# Mutating a minibinder against a VOC domain-containing protein

The surface covered by this minibinder was a stretch of beta sheet bordered by loops, on a VOC domain-containing protein from Actinomycetota. It mixed aromatic and aliphatic side chains with acidic groups and exposed backbone.

Target sequence, possibly one domain of the protein: MTGRVVHFEVPFDDADRAKAFYQEAFGWKVEEFPGMDYTIVSSGPTSDQGPTESGYINGGMAPRDAERAFKAPVIVIDVESIDDALKKIGELGGKTAVEKQPVADMGFAAYFTDPEGNVMGLWETAKS

Starting binder sequence: GKFPNFYFFAKLVNQYLELSKKFKSFKDFEKYIEKMFKKYKEKFYQDFKKSLLEYVKKEFEKRQ

A model of the two together, with the target as the first chain:
């Protein structure tokens, strides 16, 4: 079964300011990687299997991107098929914001706008 | 599997993979990455670096 919220993404304009804010306000573990602007965020106890306590979801932070409609925090929803999800989203009054794109060999991502105007993400894990 | 670890690292790995396309050889990319991670001594970062280099090496072999 899918439809789980599996990730969140917070846009920033100033990486150091965003990192410090969430670290100080909520104790998030914020991990920057050399040469990259995508930042890994753990909101609570995390193992190599993911959050170890109920209620925690991990995420990322990245530069705001108006061209990709990344202007506000986004939740990311896990689906079996992005193609099927986007088709159903269209039938329900939403629309594709960012088309399905591969993310390395690990999966696919897309973004849609719901009928309320909120932008949401989709994730499909690659098979084998 | 079901943990967003695939998603959690996937976009980051993809950014490094895109960077690797600017290098003519894996050896040049590896040297650059080793330099970038020199100050990131914690096991978490070193383990990621090792996995990243193994992954990108395979990607370079596909470009042959």
């Amino acid at each position: 079964m899918t439809g789980r919220v599996v990730h969140f993404e917070v846009p920033f304009d100033d990486a150091d300011r965003a990192k410090a804010f969430y670290q100080e306000a909520f104790g998030w573990k914020v991990e920057e990687f050399p040469g990259m602007d995508y930042t890994i965020v753990s909101s609570g106890p995390t193992s190599d299997q993911g959050p170890t306590e109920s209620g925690y979801i991990n995420g990322g932070m990245a530069p705001r991107d108006a061209e990709r409609a990344f202007k506000a925090p986004v939740i990311v929803i896990d689906v079996e098929s992005i193609d099927d999800a986007l088709k159903k989203i269209g039938e329900l009054g939403g629309k594709t914001a960012v088309e399905k794109q591969p993310v390395a060999d690990m999966g696919f991502a897309a973004y849609f706008t719901d009928p309320e105007g909120n932008v949401m993400g989709l994730w499909e894990t690659a098979k084998s | 599997g079901k943990f967003p670890n695939f998603y959690f690292f996937a976009k980051l790995v993809n950014q490094y993979l895109e960077l690797s396309k600017k290098f003519k050889s894996f050896k040049d990319f590896e040297k650059y990455i080793e330099k970038m991670f020199k100050k990131y001594k914690e096991k978490f970062y070193q383990d990621f670096k090792k996995s990243l280099l193994e992954y990108v090496k395979k990607e370079f072999e596909k470009r042959q």

The binder had 64 residues and three helices. Helix 1 lay across the target's sheet, meeting H7, E9, I40 and W123. Helices 1 and 2 and the start of helix 3 surrounded the target's E32–Y38 loop, while the far end of helix 3 reached the target's A104–D105 loop. All structures and binding effects described here were computed, not measured.

## 1. N14G

For the N14G variant, the interface was predicted to bind worse than that of the starting design, which remained the running best. In helix 1, N14 had rested against target V103 and hydrogen-bonded to the backbone of target A104. Glycine lost the bond and only grazed V103. Its flexibility may also have been costly in a helix.

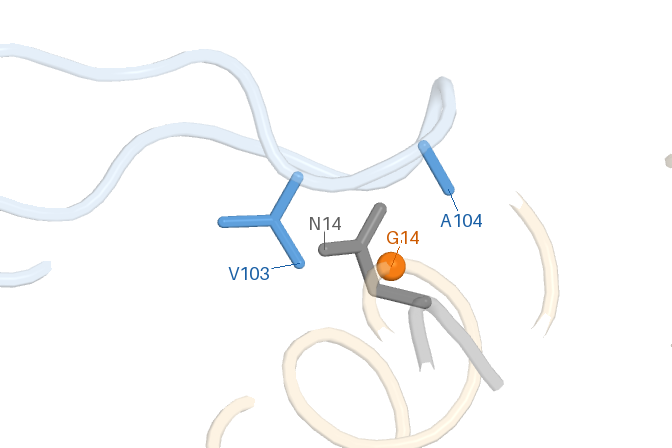
N14G beside target V103 and A104, with the old side chain in gray, the new in orange and target residues in blue. Only one of the repeated predictions is pictured each time, with dashes for its possible hydrogen bonds; the text follows the consensus of the predictions, so the two can differ.

## 2. Y40I

The takeaway for Y40I was that predicted binding deteriorated sharply, so it was dropped. Y40, in the loop after helix 2, had leaned on target P34. Aromatic rings pair well with proline, which branched isoleucine may not imitate, but the variant could not be placed reliably on the target, leaving its contacts unknown.

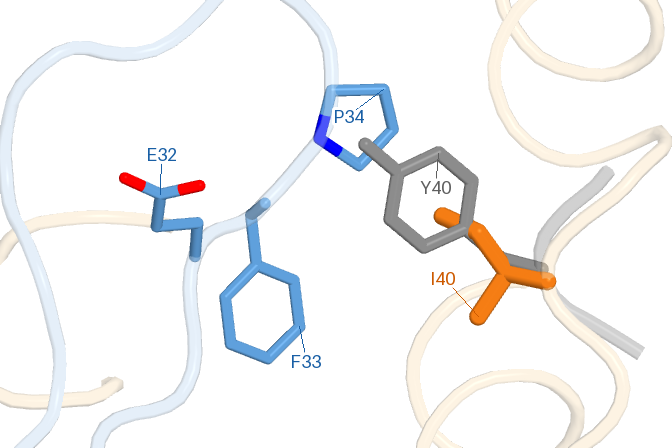
Y40I laid onto the earlier design's pose, with target E32, F33 and P34.

## 3. F3T+L12I+F48W

Carrying F3T+L12I+F48W, the modelled complex appeared far less stable than the running best. Binder F3 had made no lasting contact, whereas L12 and F48 had both met target F33, and L12 also target M36. The variant had no dependable binding position to explain the decline, and it was discarded.

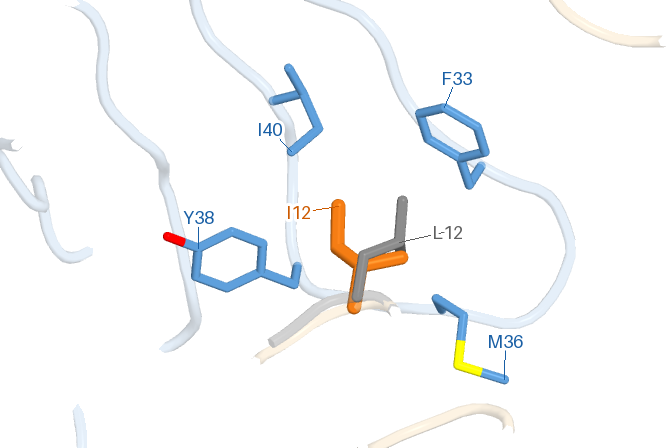
L12I laid onto the earlier design's pose, with target F33, M36, Y38 and I40.

## 4. F8G+F44V

For the F8G+F44V variant, binding was expected to improve, and it became the running best. In helix 1, F8 had pressed against target I40 and N58, while glycine only skimmed the surface. In helix 3, V44 kept contact with target E31 but released target F33, which binder F9 now reached. Removing bulk may have let helix 1 settle better, though neither mutation was tested alone.

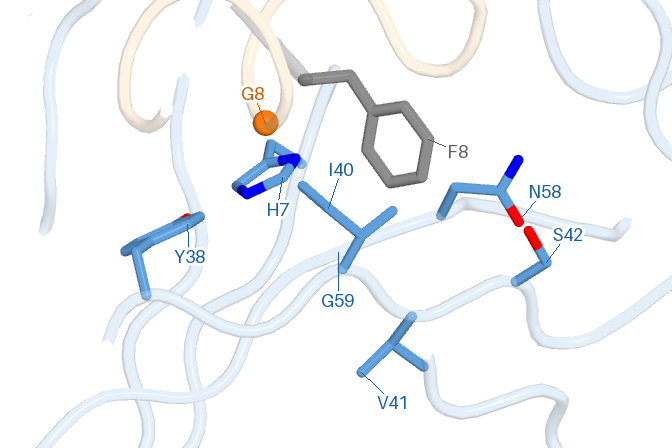
F8G among target residues including H7, Y38, I40 and N58.

## 5. N14L+Y16F+Y55V

For N14L+Y16F+Y55V, the computed binding verdict was strongly unfavorable, and the running best stood. The original side chains had hydrogen-bonded to the backbone of target A104, P34 and D105, respectively, with Y55 also bonding to the D105 side chain. L14 and F16 still touched the target and V55 hardly did. Nonpolar side chains cannot make those bonds, which probably contributed, as may the loss of binder K11's salt bridge to target E9.

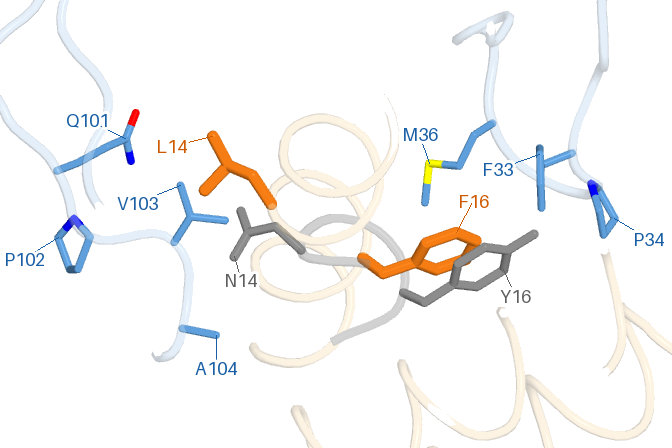
N14L and Y16F with target residues including P34, M36, V103 and A104.

## 6. N5Y+F37I

For the N5Y+F37I variant, the interface was predicted to bind much worse, and neither mutation was kept. In the binder's opening loop, N5 had hydrogen-bonded to the backbone of target V41 and G59; tyrosine merely brushed target D48. In helix 2, F37 had covered target F33 and P34; isoleucine scarcely reached the proline. Either loss could have mattered.

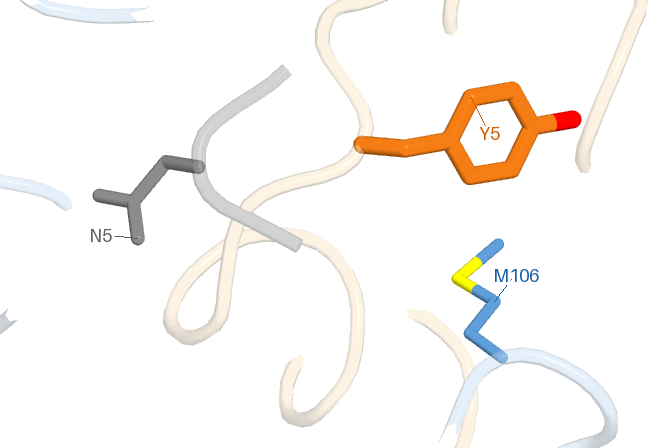
N5Y with target M106, the old binder laid onto the new pose.

## 7. V13I+F37M+Y55L

The takeaway for V13I+F37M+Y55L was a large fall in predicted binding, so the running best was unchanged. Binder I13 preserved the contact with target M106. However, M37 lost target F33, and L55 gave up the tyrosine's contact with target A104 and its hydrogen bonds to target D105. The missing aromatic side chains were the likelier causes.

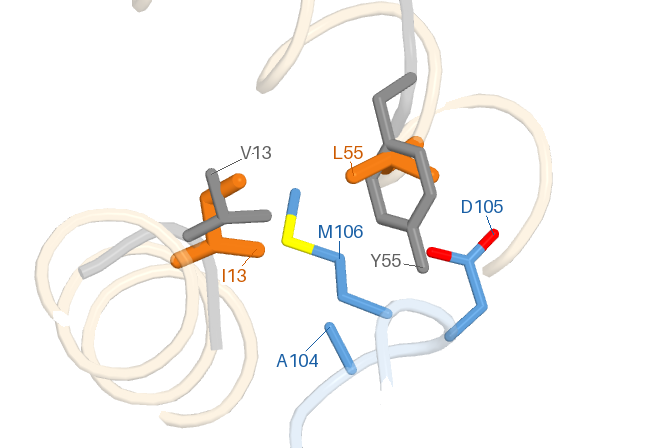
Y55L and V13I with target A104, D105 and M106.

## 8. Y7I

Carrying Y7I, the modelled complex appeared more stable than the running best, so the mutation joined F8G+F44V. Early in helix 1, isoleucine retained the tyrosine's contacts with target H7 and W123 and exchanged target V76 for V6. A compact hydrophobic side chain may have fitted this part of the sheet better. The gain came even though binder Y55 lost its bond to the side chain of target D105.

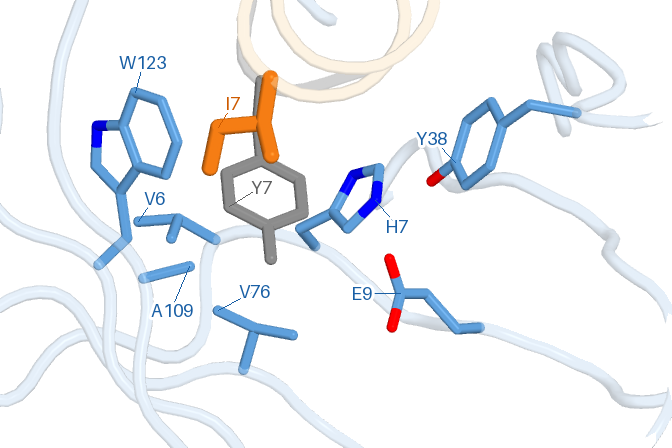
Y7I with target residues including V6, H7, V76 and W123.

## 9. G1S+P4K+F6N

For the G1S+P4K+F6N variant, binding was expected to improve, and all three mutations were carried forward. In the opening loop, S1 and K4 made no persistent contact, and N6 gave up the phenylalanine's hold on target M106 and W123. Binder F3 and Y55 now met target M106, Y55 regained its bond to target D105, and N5 left the backbone of target V41 and G59. This suggested a rearranged loop, but the contacts did not clearly explain the gain.

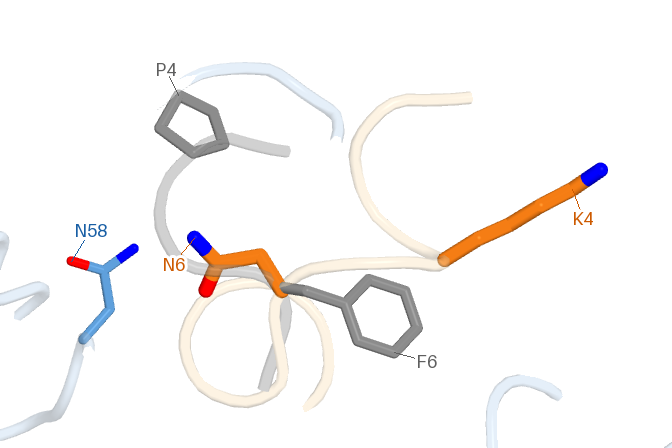
P4K and F6N with target N58, the old binder laid onto the new pose.

## 10. L17V+Y40R+F48R

For L17V+Y40R+F48R, the predicted binding verdict was very unfavorable, and the variant was set aside. Binder V17 lost the leucine's contact with target A104. R40 added a hydrogen bond to the backbone of target E32, and R48 a salt bridge to target E31. Placing charges against nonpolar target P34 and F33 may have cost more than these bonds returned.

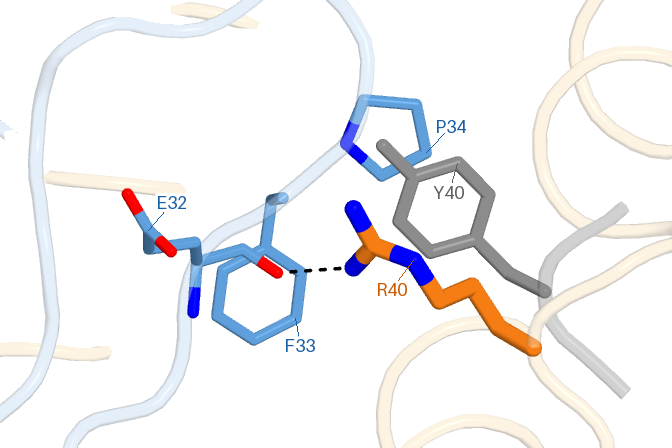
Y40R with target E32, F33 and P34.

## 11. L12N+F48W

For the L12N+F48W variant, the interface was computed to bind far worse, and the pair was dropped. Binder L12 had nestled among target F33, M36 and I40. Asparagine bonded to the backbone of target Y38 but lost the methionine and isoleucine, while W48 spread from target F33 to E31 and I40. Burying a polar group or crowding by tryptophan could each have been responsible.

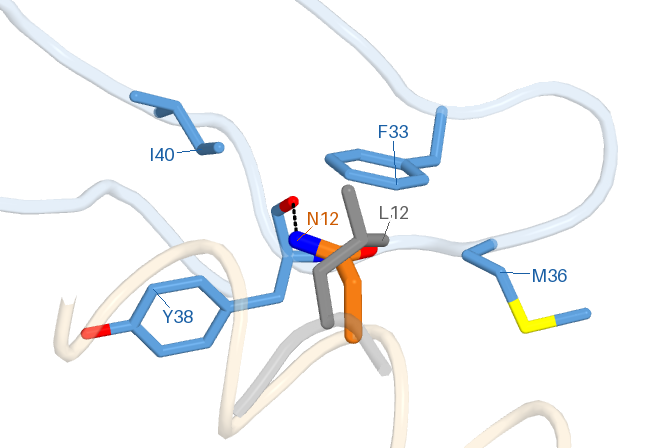
L12N with target F33, M36, Y38 and I40.

## 12. F37N+Y55F

The takeaway for F37N+Y55F was that modelled binding deteriorated greatly, leaving the running best in place. Binder N37 touched target P34 but no longer F33. Without a hydroxyl, F55 could not hydrogen-bond to target D105 and retained only target M106. The hold on both target loops seemed to loosen, so neither mutation could be singled out.

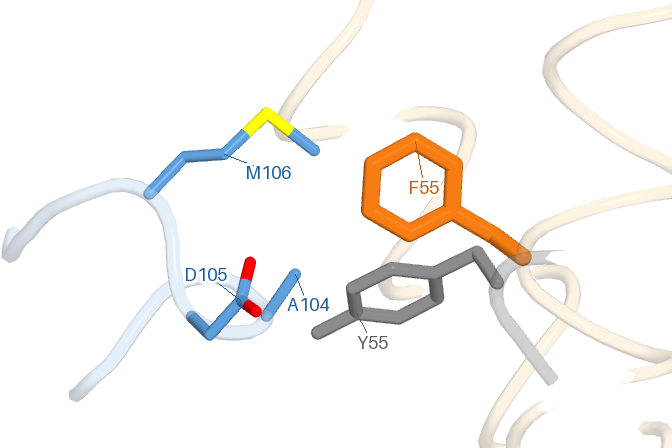
Y55F with target A104, D105 and M106.

## 13. M36G+F37M

Carrying M36G+F37M, the predicted complex appeared much less stable than the running best, and the variant was discarded. Binder M36 had lain against target P34 and G35, contacts that glycine nearly erased. M37 still reached target F33 and P34, but binder Y40 and Q15 lost interactions with the same loop. Glycine may also have destabilized helix 2.

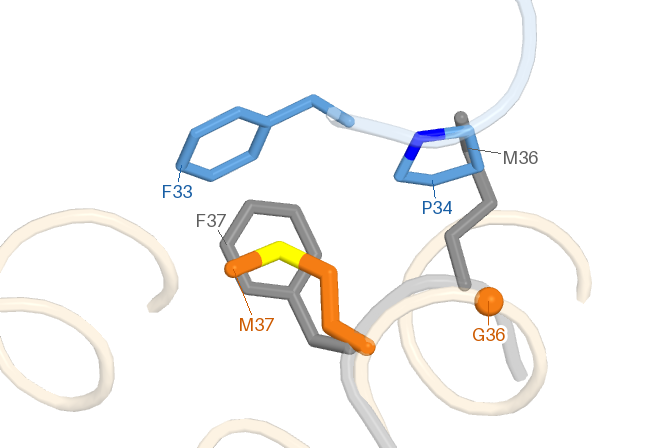
F37M and M36G with target F33 and P34, the old binder laid onto the new pose.

## 14. F37V

For the F37V variant, binding was expected to deteriorate severely, and it was not kept. Valine lost target F33 and only grazed P34, while binder Q15 lost its hydrogen bonds to target D37 and Y38. This variant isolated position 37, suggesting that its broad ring helped seat the whole target loop, in line with the earlier declines whenever it was replaced.

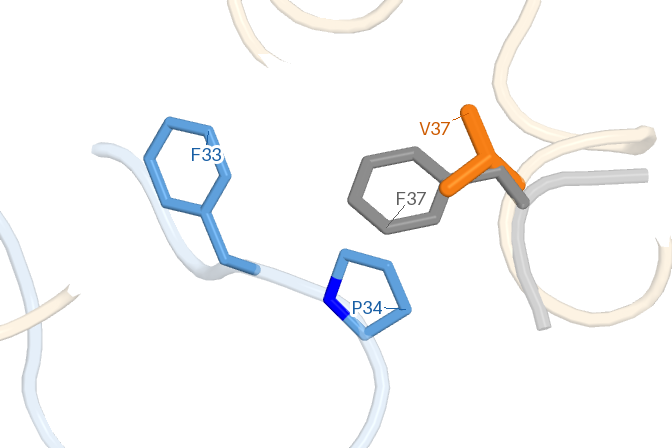
F37V with target F33 and P34.

## 15. M36Y+E59D

For M36Y+E59D, the computed binding verdict was unfavorable, and the running best stood. Binder Y36 met target P34 and G35 as methionine had. In helix 3, the shorter D59 withdrew a negative charge from beside target D105, which would ordinarily help. The contacts did not account for this result.

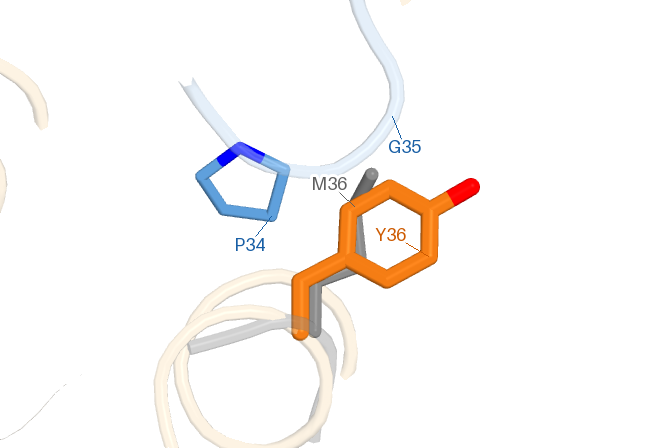
Binder M36Y with target P34 and G35.

## 16. L19Q+Y45R

For the L19Q+Y45R variant, the interface was predicted to bind far worse, and both mutations were dropped. Direct contacts persisted: Q19 met target M36, and R45 touched target F33 and bonded to the E32 backbone. Polar replacements may have suited these hydrophobic partners poorly. Binder Q15 also lost its bonds to target D37 and Y38.

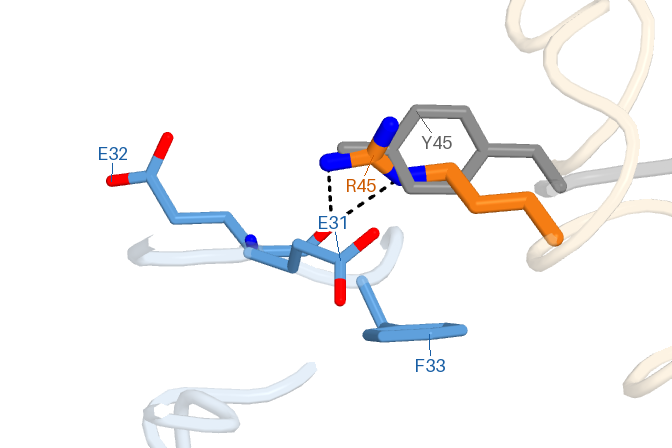
Y45R with target E31, E32 and F33.

## 17. N5Q

The takeaway for N5Q was that predicted binding held about steady, so the running best kept N5. In the opening loop, the longer amide traded a hydrogen bond to target Q49 for simple contact with it. That bond apparently contributed little.

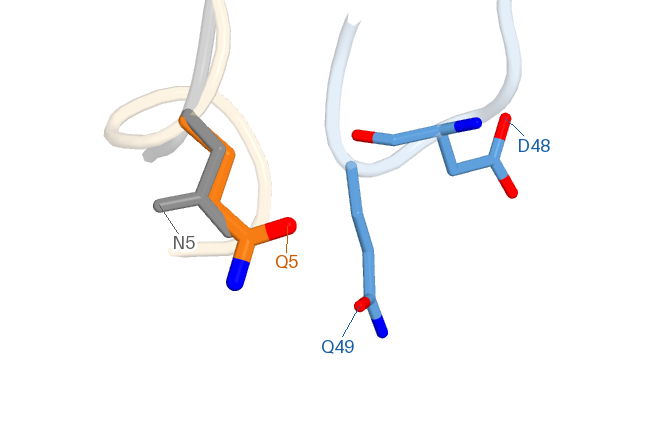
N5Q with target D48 and Q49.

## 18. A10I

Carrying A10I, the modelled complex appeared about as stable as the running best, which kept A10. In helix 1, alanine had touched target M106, and isoleucine reached target V103 and W123 as well. Binder Q15 lost its bond to the backbone of target Y38, perhaps offsetting the added hydrophobic contact.

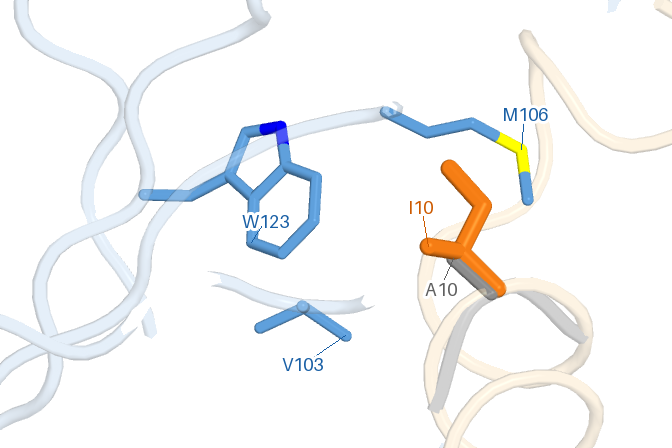
A10I with target V103, M106 and W123.

## The resulting design

The overall best was variant 9, which carried G1S+P4K+F6N+Y7I+F8G+F44V and was predicted to bind far better than the start, with a confidently modelled interface.

Final binder sequence: SKFKNNIGFAKLVNQYLELSKKFKSFKDFEKYIEKMFKKYKEKVYQDFKKSLLEYVKKEFEKRQ

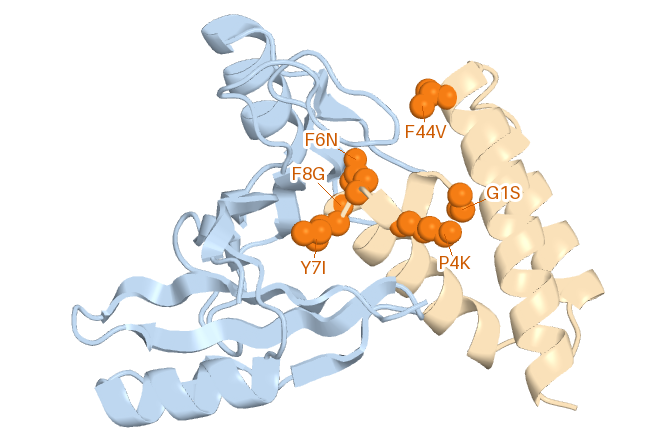
The final complex, with the target pale blue, the binder pale orange and side chains that differ from the start as orange spheres.

## What this target wants from a binder

The predictions favored a hydrophobic, largely aromatic collar around target F33, P34 and M36. Single mutations supported keeping the rings of binder F37 and Y40. Evidence for binder L12, Y16, L19, M36, Y45 and F48 came only from combined mutations.

They also favored well-placed polar groups. Binder N14 bonded to the backbone of target A104, and Y55 used its hydroxyl at target D105; every variant replacing either fared worse. Binder K11 paired with target E9 and Y111, and Q15 with target D37 and Y38, although neither was mutated.

Smaller side chains were favored near the sheet: isoleucine at binder position 7, and glycine at 8 together with valine at 44. Binder position 10 tolerated isoleucine, and position 5 glutamine. The predictions argued against shrinking binder F37 or Y40, stripping hydrogen-bonding groups from N14 or Y55, and putting strongly polar or charged side chains into the collar, even where they formed new bonds.